# Side-chain changes in an antibody Fv against a Novimethylophilus STAS domain-containing protein

The target was a STAS domain-containing protein from Novimethylophilus: MALIEQQGQRLVIRGAMTVETVGTLLNESLPLLAADVEIDLGEVDDVDSSAISLMFEWLRLAQDRKVAVTYANLPSTMISLAKLYEVLEIIPQRAGAAH

The starting Fv, numbered sequentially along each chain, was: VH: DVQLQESGPSLVKPSQTLSLTCSVTGDSIGSGIWSWIRKFPGNRLEYMGYVLLDGFALYNPSLKSRISITRDTSKNQYYLDLNSVTTEDTATYYCANDVGYYWGQGTLVTVSA VL: DIVLTQSPATLSVTPGNSVSLSCRASQSVSGLLHWYQQKSHESPRLLIKYASTLESGIPSRFSGSGSGTDFTLSINSVETEDFGMYFCQQSLSLIPTFGGGTKLEIK

Co-folded model of the target and the binder:
């Protein structure tokens, strides 16, 4: 189960970001990527490689819509996946976040 | 009104490096994801790779030892270098913004002795 | 790699009739499946993103459906300008892959 909730300029993702949920998360996010946003991943509790793919898809949508997307509070498992794919340094994160 | 235009040689000899330029107008390449895609004779499409934030690039594993995608934000251009080409690299090469809304017109590159 | 298999390879149709084109993925792509049209001597044109979202400027006779591994592009009442190649593409992988294409031709 996965949820996406808008809290002002933040989108909070809760639950799973996996092959089973990223399609639903993507579809629900489409109307929410209308302005610059921070996507908060601190309450994501289950990830697989499709999570990284969804993050890149949101960057593609942001490019098309000319809005900025940044990520915050990546779970440790997501950081590990991003390192495995050698993409951690290119994920736009909140200023001052550790890499 | 974003436009992409490929340029470079139409004929390359085996073992040489294929080098192409994509010139972009109507948007800055300093942000976003910018791709190279090729179409082989017989209509097979292959996603070659892309360059994104801070100039990092991601490559199709089948090409990783031979491919380089770079950019020059001051010229608003990005580039494909494909090393050690063979006749199997003969294809039409496209640059595209990665969401697929804007493609260049494509450039046919023939690899032949 | 996620392999996309399109069928049929060639589809002959009389204008005015409706058709469906199939794209099957070797594993779930979670709805990150897109459809492109490419006419002769043109660049590919995005028709549908995310399995079913019709792109701006694409005629409403085009529609997409499916989830998981099985996806369909439908063209209701084919027009003469619709003939050409159709490709599916998945973006669940960090490096996307394309299907082998379906050629839509006049019967």
């Amino acid at each position: 189960m996965a949820l996406i909730e808008q809290q002002g300029q933040r989108l909070v993702i809760r639950g799973a970001m996996t092959v089973e949920t990223v399609g639903t998360l993507l579809n629900e996010s489409l109307p929410l990527l209308a302005a610059d946003v921070e996507i908060d991943l601190g309450e994501v509790d289950d990830v697989d490689s499709s999570a990284i793919s969804l993050m890149f898809e949101w960057l593609r949508l942001a490019q098309d819509r000319k809005v900025a997307v940044t990520y915050a509070n990546l779970p440790s498992t997501m950081i590990s996946l991003a390192k495995l794919y050698e993409v951690l340094e290119i994920i736009p994160q909140r200023a001052g976040a550790a890499h | 009104d974003v436009q992409l235009q490929e340029s470079g040689p139409s004929l390359v000899k085996p073992s040489q490096t294929l080098s192409l330029t994509c010139s972009v107008t109507g948007d800055s390449i300093g942000s976003g994801i910018w791709s190279w895609i090729r179409k082989f004779p017989g209509n097979r499409l292959e996603y070659m790779g892309y360059v994104l934030l801070d100039g990092f690039a991601l490559y199709n594993p089948s090409l990783k030892s031979r491919i380089s995608i770079t950019r020059d934000t001051s010229k608003n251009q990005y580039y494909l270098d494909l090393n050690s080409v063979t006749t199997e690299d003969t294809a039409t090469y496209y640059c595209a913004n990665d969401v697929g809304y804007y493609w260049g017109q494509g450039t046919l590159v023939t690899v032949s002795a | 790699d996620i392999v996309l298999t399109q069928s049929p390879a060639t589809l002959s149709v009389t204008p005015g009739n409706s058709v469906s084109l199939s794209c099957r993925a070797s594993q779930s792509v979670s709805g990150l499946l897109h459809w492109y049209q490419q006419k002769s001597h043109e660049s590919p044109r995005l028709l549908i993103k995310y399995a079913s979202t019709l792109e701006s400027g694409i005629p409403s006779r085009f529609s997409g459906s499916g989830s998981g591994t099985d996806f369909t592009l439908s063209i209701n009442s084919v027009e003469t300008e619709d003939f050409g190649m159709y490709f599916c593409q998945q973006s669940l992988s960090l490096i996307p892959t394309f299907g082998g294409g379906t050629k839509l031709e006049i019967k």

However plausible they appear, the structures and binding effects described here were computed, not measured.

## 1. Heavy-chain D27P and D98G

The heavy-chain D27P/D98G mutant was predicted to grip the target far less tightly than its parent, the starting design. Heavy-chain Asp27 and Asp98 had formed salt bridges with target Lys66 and Arg60, respectively. The mutant could not be placed reliably on the target. Both charges were gone, and rigid proline and flexible glycine may also have disturbed their loops.

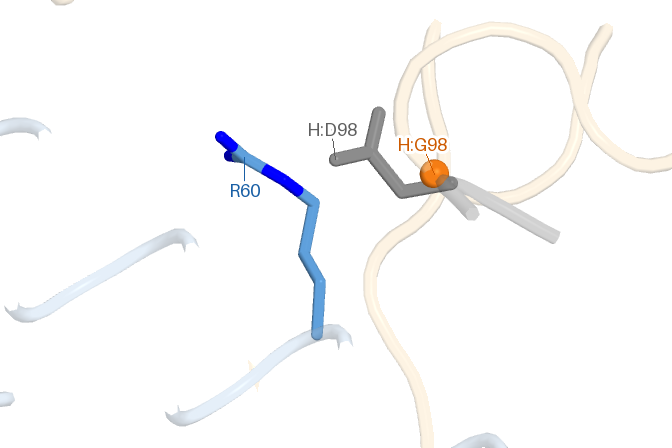
Heavy-chain D98G beside target Arg60, with the old side chain gray, the new one orange and the target blue. Each close-up shows one of several predicted models, with close polar atoms joined by dashes; the text follows the consensus of the predictions, so the two can differ.

## 2. Heavy-chain G32D and Y50F

With heavy-chain G32D and Y50F, predicted binding went down, and the parent was kept. Heavy-chain Gly32 had grazed target Gln63, while heavy-chain Tyr50 had rested against target Phe56. No dependable complex emerged, so it remained unclear whether the added aspartate or the missing hydroxyl was responsible.

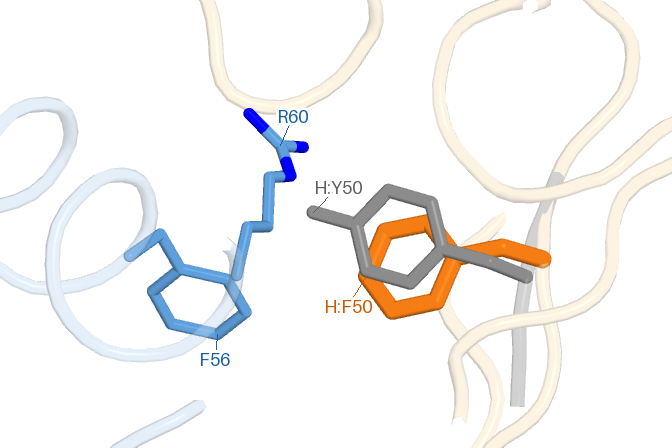
Heavy-chain Y50F with target Phe56 and Arg60.

## 3. Heavy-chain I33F and light-chain T53W

The mutant with heavy-chain I33F and light-chain T53W was expected to bind more strongly than the parent, and replaced it. In CDR-H1, Ile33 had offered a backbone hydrogen bond to target Gln63, whereas Phe33 packed against target Phe56, Leu59 and Arg60. In CDR-L2, Thr53 had scarcely reached target Leu30, but Trp53 lay against it. The larger rings probably buried more nonpolar helix surface, although their contributions could not be separated.

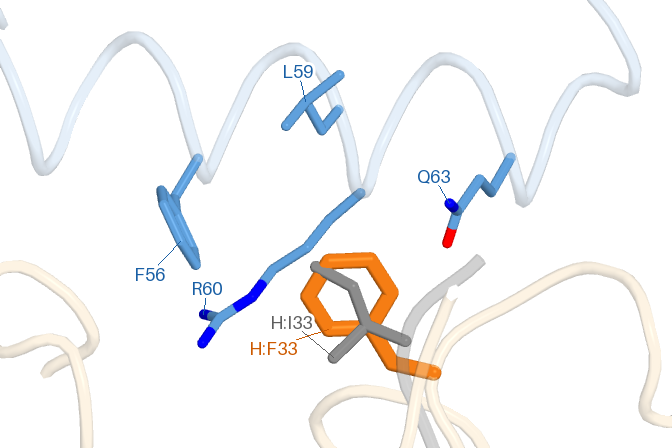
Heavy-chain I33F with target Phe56, Leu59, Arg60 and Gln63.

## 4. Heavy-chain D98R and light-chain L94W

Computed affinity for heavy-chain D98R with light-chain L94W showed a steep decline from the parent, and neither was retained. In this parent, heavy-chain Asp98 packed against target Arg60, and light-chain Leu94 against target Phe56 and Tyr85. The mutant's position was uncertain, but arginine may have repelled target Arg60, and tryptophan may have crowded the two aromatic rings.

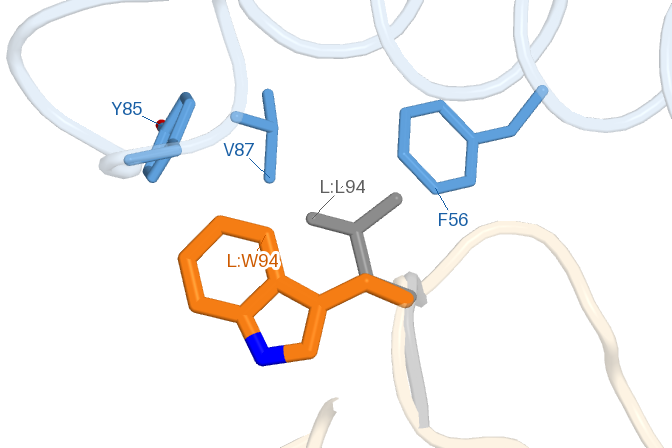
Light-chain L94W, laid onto the parent's pose, with target Phe56, Tyr85 and Val87.

## 5. Heavy-chain Y50D and light-chain Y50L

Carrying heavy-chain Y50D and light-chain Y50L, the binder was predicted to attach less firmly, so the parent stood. Heavy-chain Asp50 formed a salt bridge with target Arg60, which the tyrosine had only brushed. Light-chain Leu50 still met target Leu26 and Leu30, but lost the tyrosine's packing against Glu57 and Leu61 and its hydrogen bond to Glu57. Other contacts shifted too, and the losses apparently outweighed the gains.

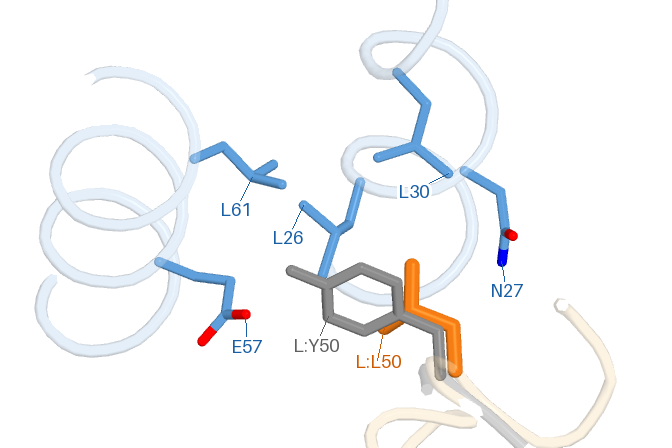
Light-chain Y50L with target Leu26, Asn27, Leu30, Glu57 and Leu61.

## 6. Heavy-chain D27G and S31A

Modelled binding with heavy-chain D27G and S31A worsened, and both changes were dropped. Heavy-chain Gly27 offered nothing in place of the salt bridge to target Lys66, while heavy-chain position 31 made no lasting contact as either serine or alanine. The lost charge pair was thus the likelier cause, and new packing of heavy-chain Tyr101 against target Asp64 evidently did not compensate.

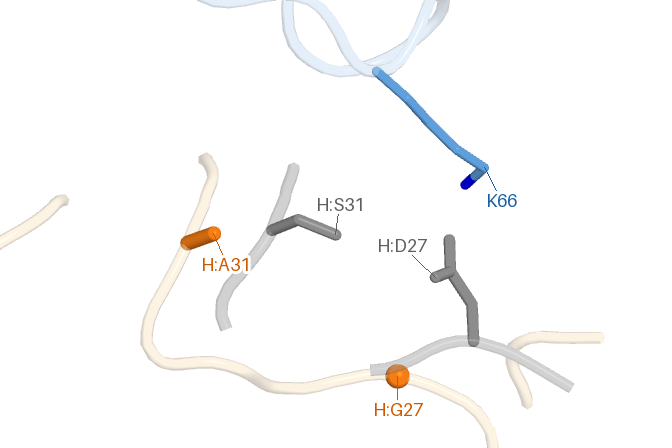
Heavy-chain D27G and S31A with target Lys66.

## 7. Heavy-chain F33I and light-chain S30V

For heavy-chain F33I with light-chain S30V, expected binding was weaker than that of the parent, which was retained. Restoring heavy-chain Ile33 exchanged packing against target Phe56, Leu59 and Arg60 for a backbone hydrogen bond to Gln63. Light-chain Val30 touched target Val19 and Val22, but lacked serine's hydrogen bond to the Val19 backbone. This was consistent with a useful ring at heavy-chain position 33, although the lost hydroxyl could also have mattered.

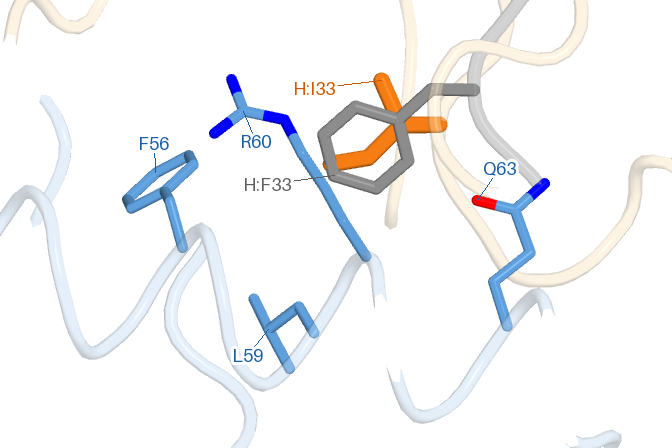
Heavy-chain F33I with target Phe56, Leu59, Arg60 and Gln63.

## 8. Heavy-chain D27S and light-chain L32V

The form bearing heavy-chain D27S and light-chain L32V was predicted to grip much less tightly, and was discarded. Heavy-chain Ser27 no longer held target Lys66. Light-chain Leu32 had packed against target Leu26 and Glu57, whereas the shorter valine only skimmed Leu26. The drop exceeded that of mutant 6, which lost the same salt bridge, suggesting that leucine's reach mattered as well.

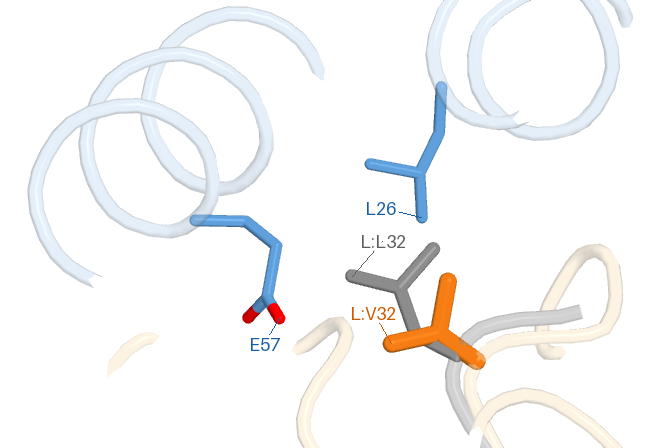
Light-chain L32V with target Leu26 and Glu57.

## 9. Light-chain K49L and L94K

With light-chain K49L and L94K, computed binding went down sharply, leaving the parent in place. Light-chain Lys49, a framework residue, had only lightly touched target Leu61 and Asp64 in the parent, though it had paired with Glu57 in the starting design. No trustworthy arrangement was found for the mutant. Placing a charge against target Phe56 and Tyr85, where light-chain Leu94 had sat, was plausibly costly, as was removing one near the target's acidic residues.

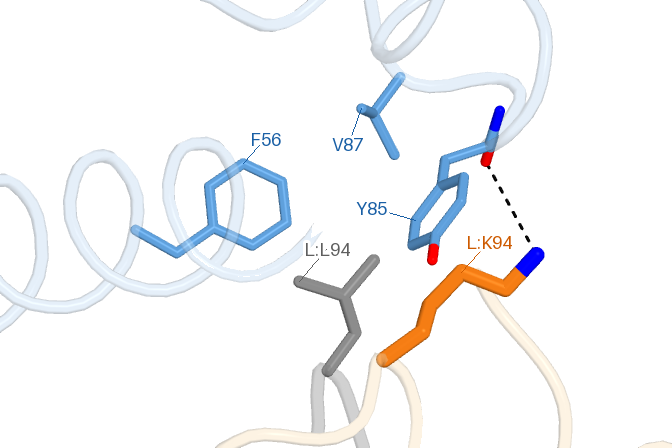
Light-chain L94K with target Phe56, Tyr85 and Val87.

## 10. Heavy-chain L53S and light-chain L32H

Predicted affinity for heavy-chain L53S with light-chain L32H showed a large decline, and the parent was kept. Heavy-chain Leu53 had made no persistent contact in the parent, whereas light-chain Leu32 had lain against target Leu26 and Glu57. The mutant's contacts could not be established, but a polar imidazole may have fitted poorly in the space light-chain Leu32 had filled.

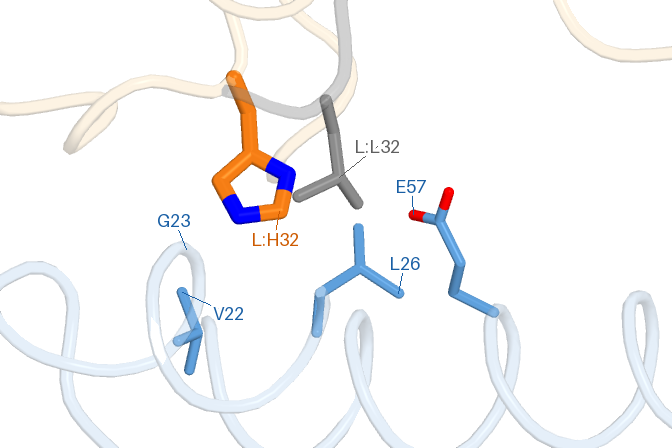
Light-chain L32H with target Val22, Gly23, Leu26 and Glu57.

## 11. Heavy-chain F56I and light-chain Y50D

Carrying heavy-chain F56I and light-chain Y50D, the binder was expected to attach far less firmly, and neither change was adopted. Heavy-chain Phe56 had contacted target Ile90. Light-chain Tyr50 had covered target Leu26, Leu30 and Leu61 while hydrogen-bonding to Glu57. Although the mutant's pose was unresolved, aspartate seemed ill suited to a site made of leucines and another carboxylate.

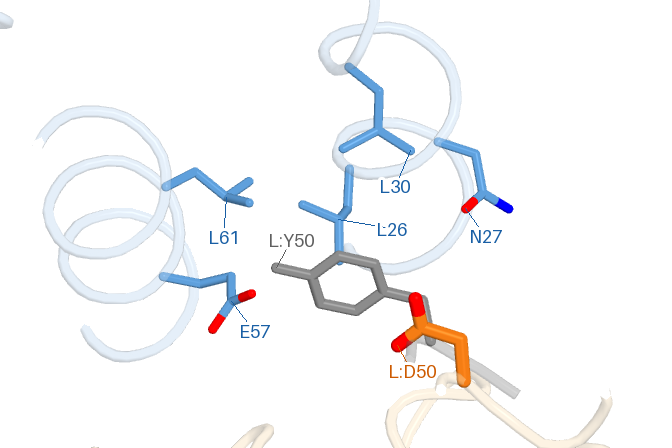
Light-chain Y50D with target Leu26, Asn27, Leu30, Glu57 and Leu61.

## 12. Heavy-chain D98S and V99F

Modelled binding with heavy-chain D98S and V99F improved, making this mutant the parent. In CDR-H3, Ser98 preserved aspartate's packing against target Arg60 and added Gln63. Its neighbour Val99 had hardly met Arg60, but Phe99 packed against both that residue and target Glu57. The ring may have supplied a broad surface for these long side chains. A negative charge at heavy-chain position 98 was dispensable, at least in this combination.

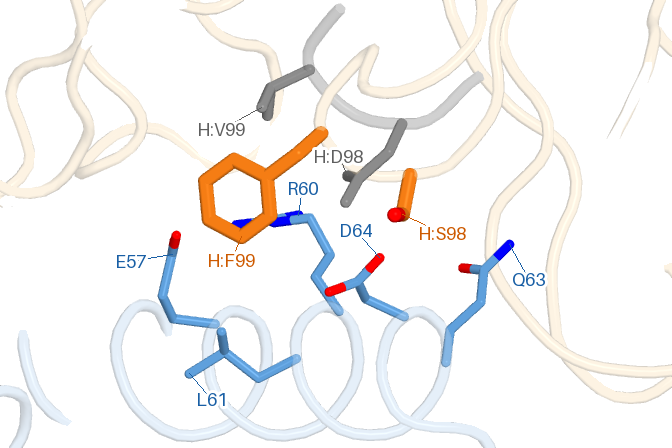
Heavy-chain D98S and V99F with target Glu57, Arg60, Leu61, Gln63 and Asp64.

## 13. Heavy-chain F56K and Y101R

For the heavy-chain F56K/Y101R mutant, expected binding was much stronger than the parent's, and both changes were carried forward. Heavy-chain Lys56 gave up phenylalanine's contact with target Ile90, instead lying against Glu86 and hydrogen-bonding to its backbone. Heavy-chain Arg101 kept tyrosine's packing against target Asp64 and added a salt bridge. Among other shifts, heavy-chain Phe33 and Asp54 took up contact with target Ile90. Both positive side chains probably suited their acidic surroundings, but neither was tested alone.

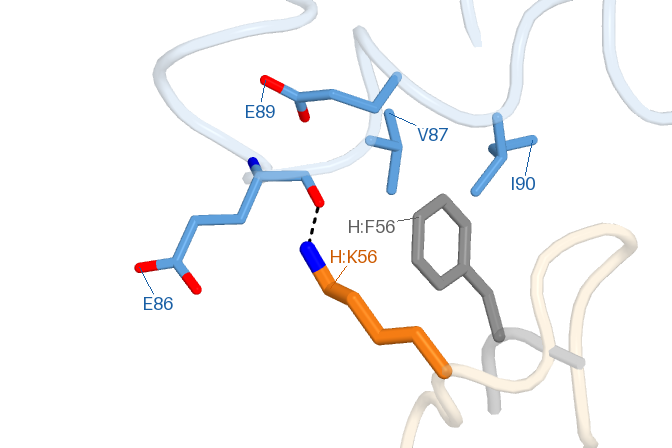
Heavy-chain F56K with target Glu86, Val87, Glu89 and Ile90.

## 14. Heavy-chain F33T and light-chain L92N

The form with heavy-chain F33T and light-chain L92N was predicted to grip far less tightly, and the parent remained. Heavy-chain Phe33 had nestled against target Phe56, Leu59 and Ile90. Light-chain Leu92 had touched target Ser50 and made a backbone hydrogen bond to Ser53. The mutant yielded no reliable complex, but its more polar side chains presumably sacrificed packing, particularly where threonine replaced the ring.

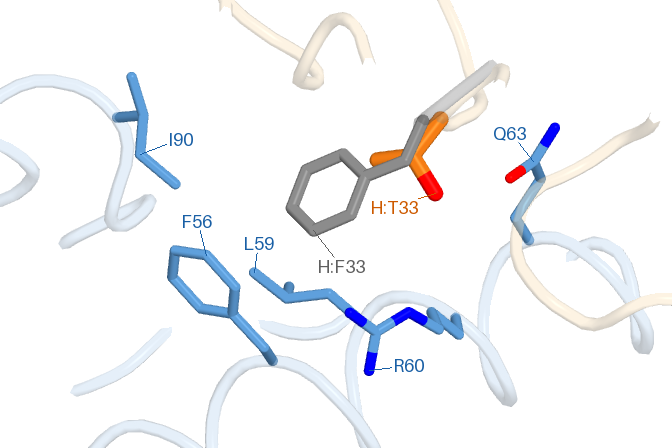
Heavy-chain F33T, laid onto the parent's pose, with target Phe56, Leu59, Arg60, Gln63 and Ile90.

## 15. Heavy-chain L52F and light-chain G31N

With heavy-chain L52F and light-chain G31N, computed binding fell steeply, and both were set aside. Heavy-chain Leu52 had rested on target Ile90, while light-chain Gly31 had no stable target contact. Phenylalanine may have been too bulky, or asparagine may have distorted CDR-L1. Without a credible pose, the contacts could not settle the cause.

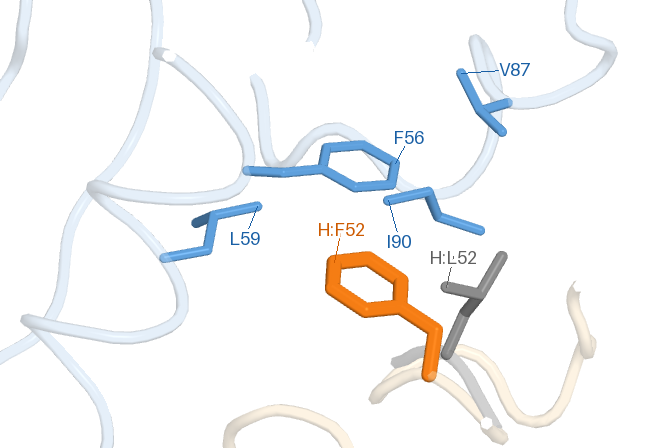
Heavy-chain L52F, laid onto the parent's pose, with target Phe56, Leu59, Val87 and Ile90.

## The resulting design and the target's preferences

Mutant 13 was the best design overall, with a confidently modelled interface and far stronger predicted binding than the starting Fv. It combined heavy-chain I33F, F56K, D98S, V99F and Y101R with light-chain T53W.

Its sequence was: VH: DVQLQESGPSLVKPSQTLSLTCSVTGDSIGSGFWSWIRKFPGNRLEYMGYVLLDGKALYNPSLKSRISITRDTSKNQYYLDLNSVTTEDTATYYCANSFGRYWGQGTLVTVSA VL: DIVLTQSPATLSVTPGNSVSLSCRASQSVSGLLHWYQQKSHESPRLLIKYASWLESGIPSRFSGSGSGTDFTLSINSVETEDFGMYFCQQSLSLIPTFGGGTKLEIK

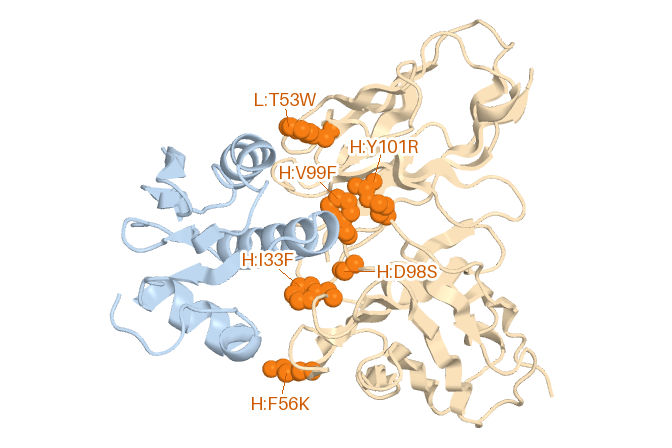
The final complex, with the target pale blue, the binder pale orange and side chains differing from the start as orange spheres.

The predictions favoured nonpolar side chains over two patches of the target. Around target Phe56, Leu59, Tyr85, Val87 and Ile90, these were aromatic rings at heavy-chain positions 33 and 50, and leucines at heavy-chain 52 and 58 and light-chain 94. Over target Leu26 and Leu30, they were light-chain Leu32, Tyr50 and Trp53. Light-chain Leu92 extended the interface to target Ser50 and Ser53.

They also favoured matched polar partners: heavy-chain Asp27 for target Lys66, heavy-chain Arg101 for target Asp64, and light-chain Lys49, Tyr50 and Ser91 for target Glu57. Heavy-chain Lys56 and light-chain Ser30 hydrogen-bonded to the target backbone at Glu86 and Val19, respectively. Target Arg60 was accommodated without a salt bridge, through hydrogen bonds from heavy-chain Tyr50 and Ser98 and packing by heavy-chain Phe99.

Because every change was made alongside another, individual effects remained inferences. Within that limit, the predictions argued against removing heavy-chain Asp27, placing like charges beside target Arg60 or Glu57, shrinking heavy-chain Phe33 or light-chain Tyr50, and replacing the contacting leucines with shorter, bulkier or polar residues.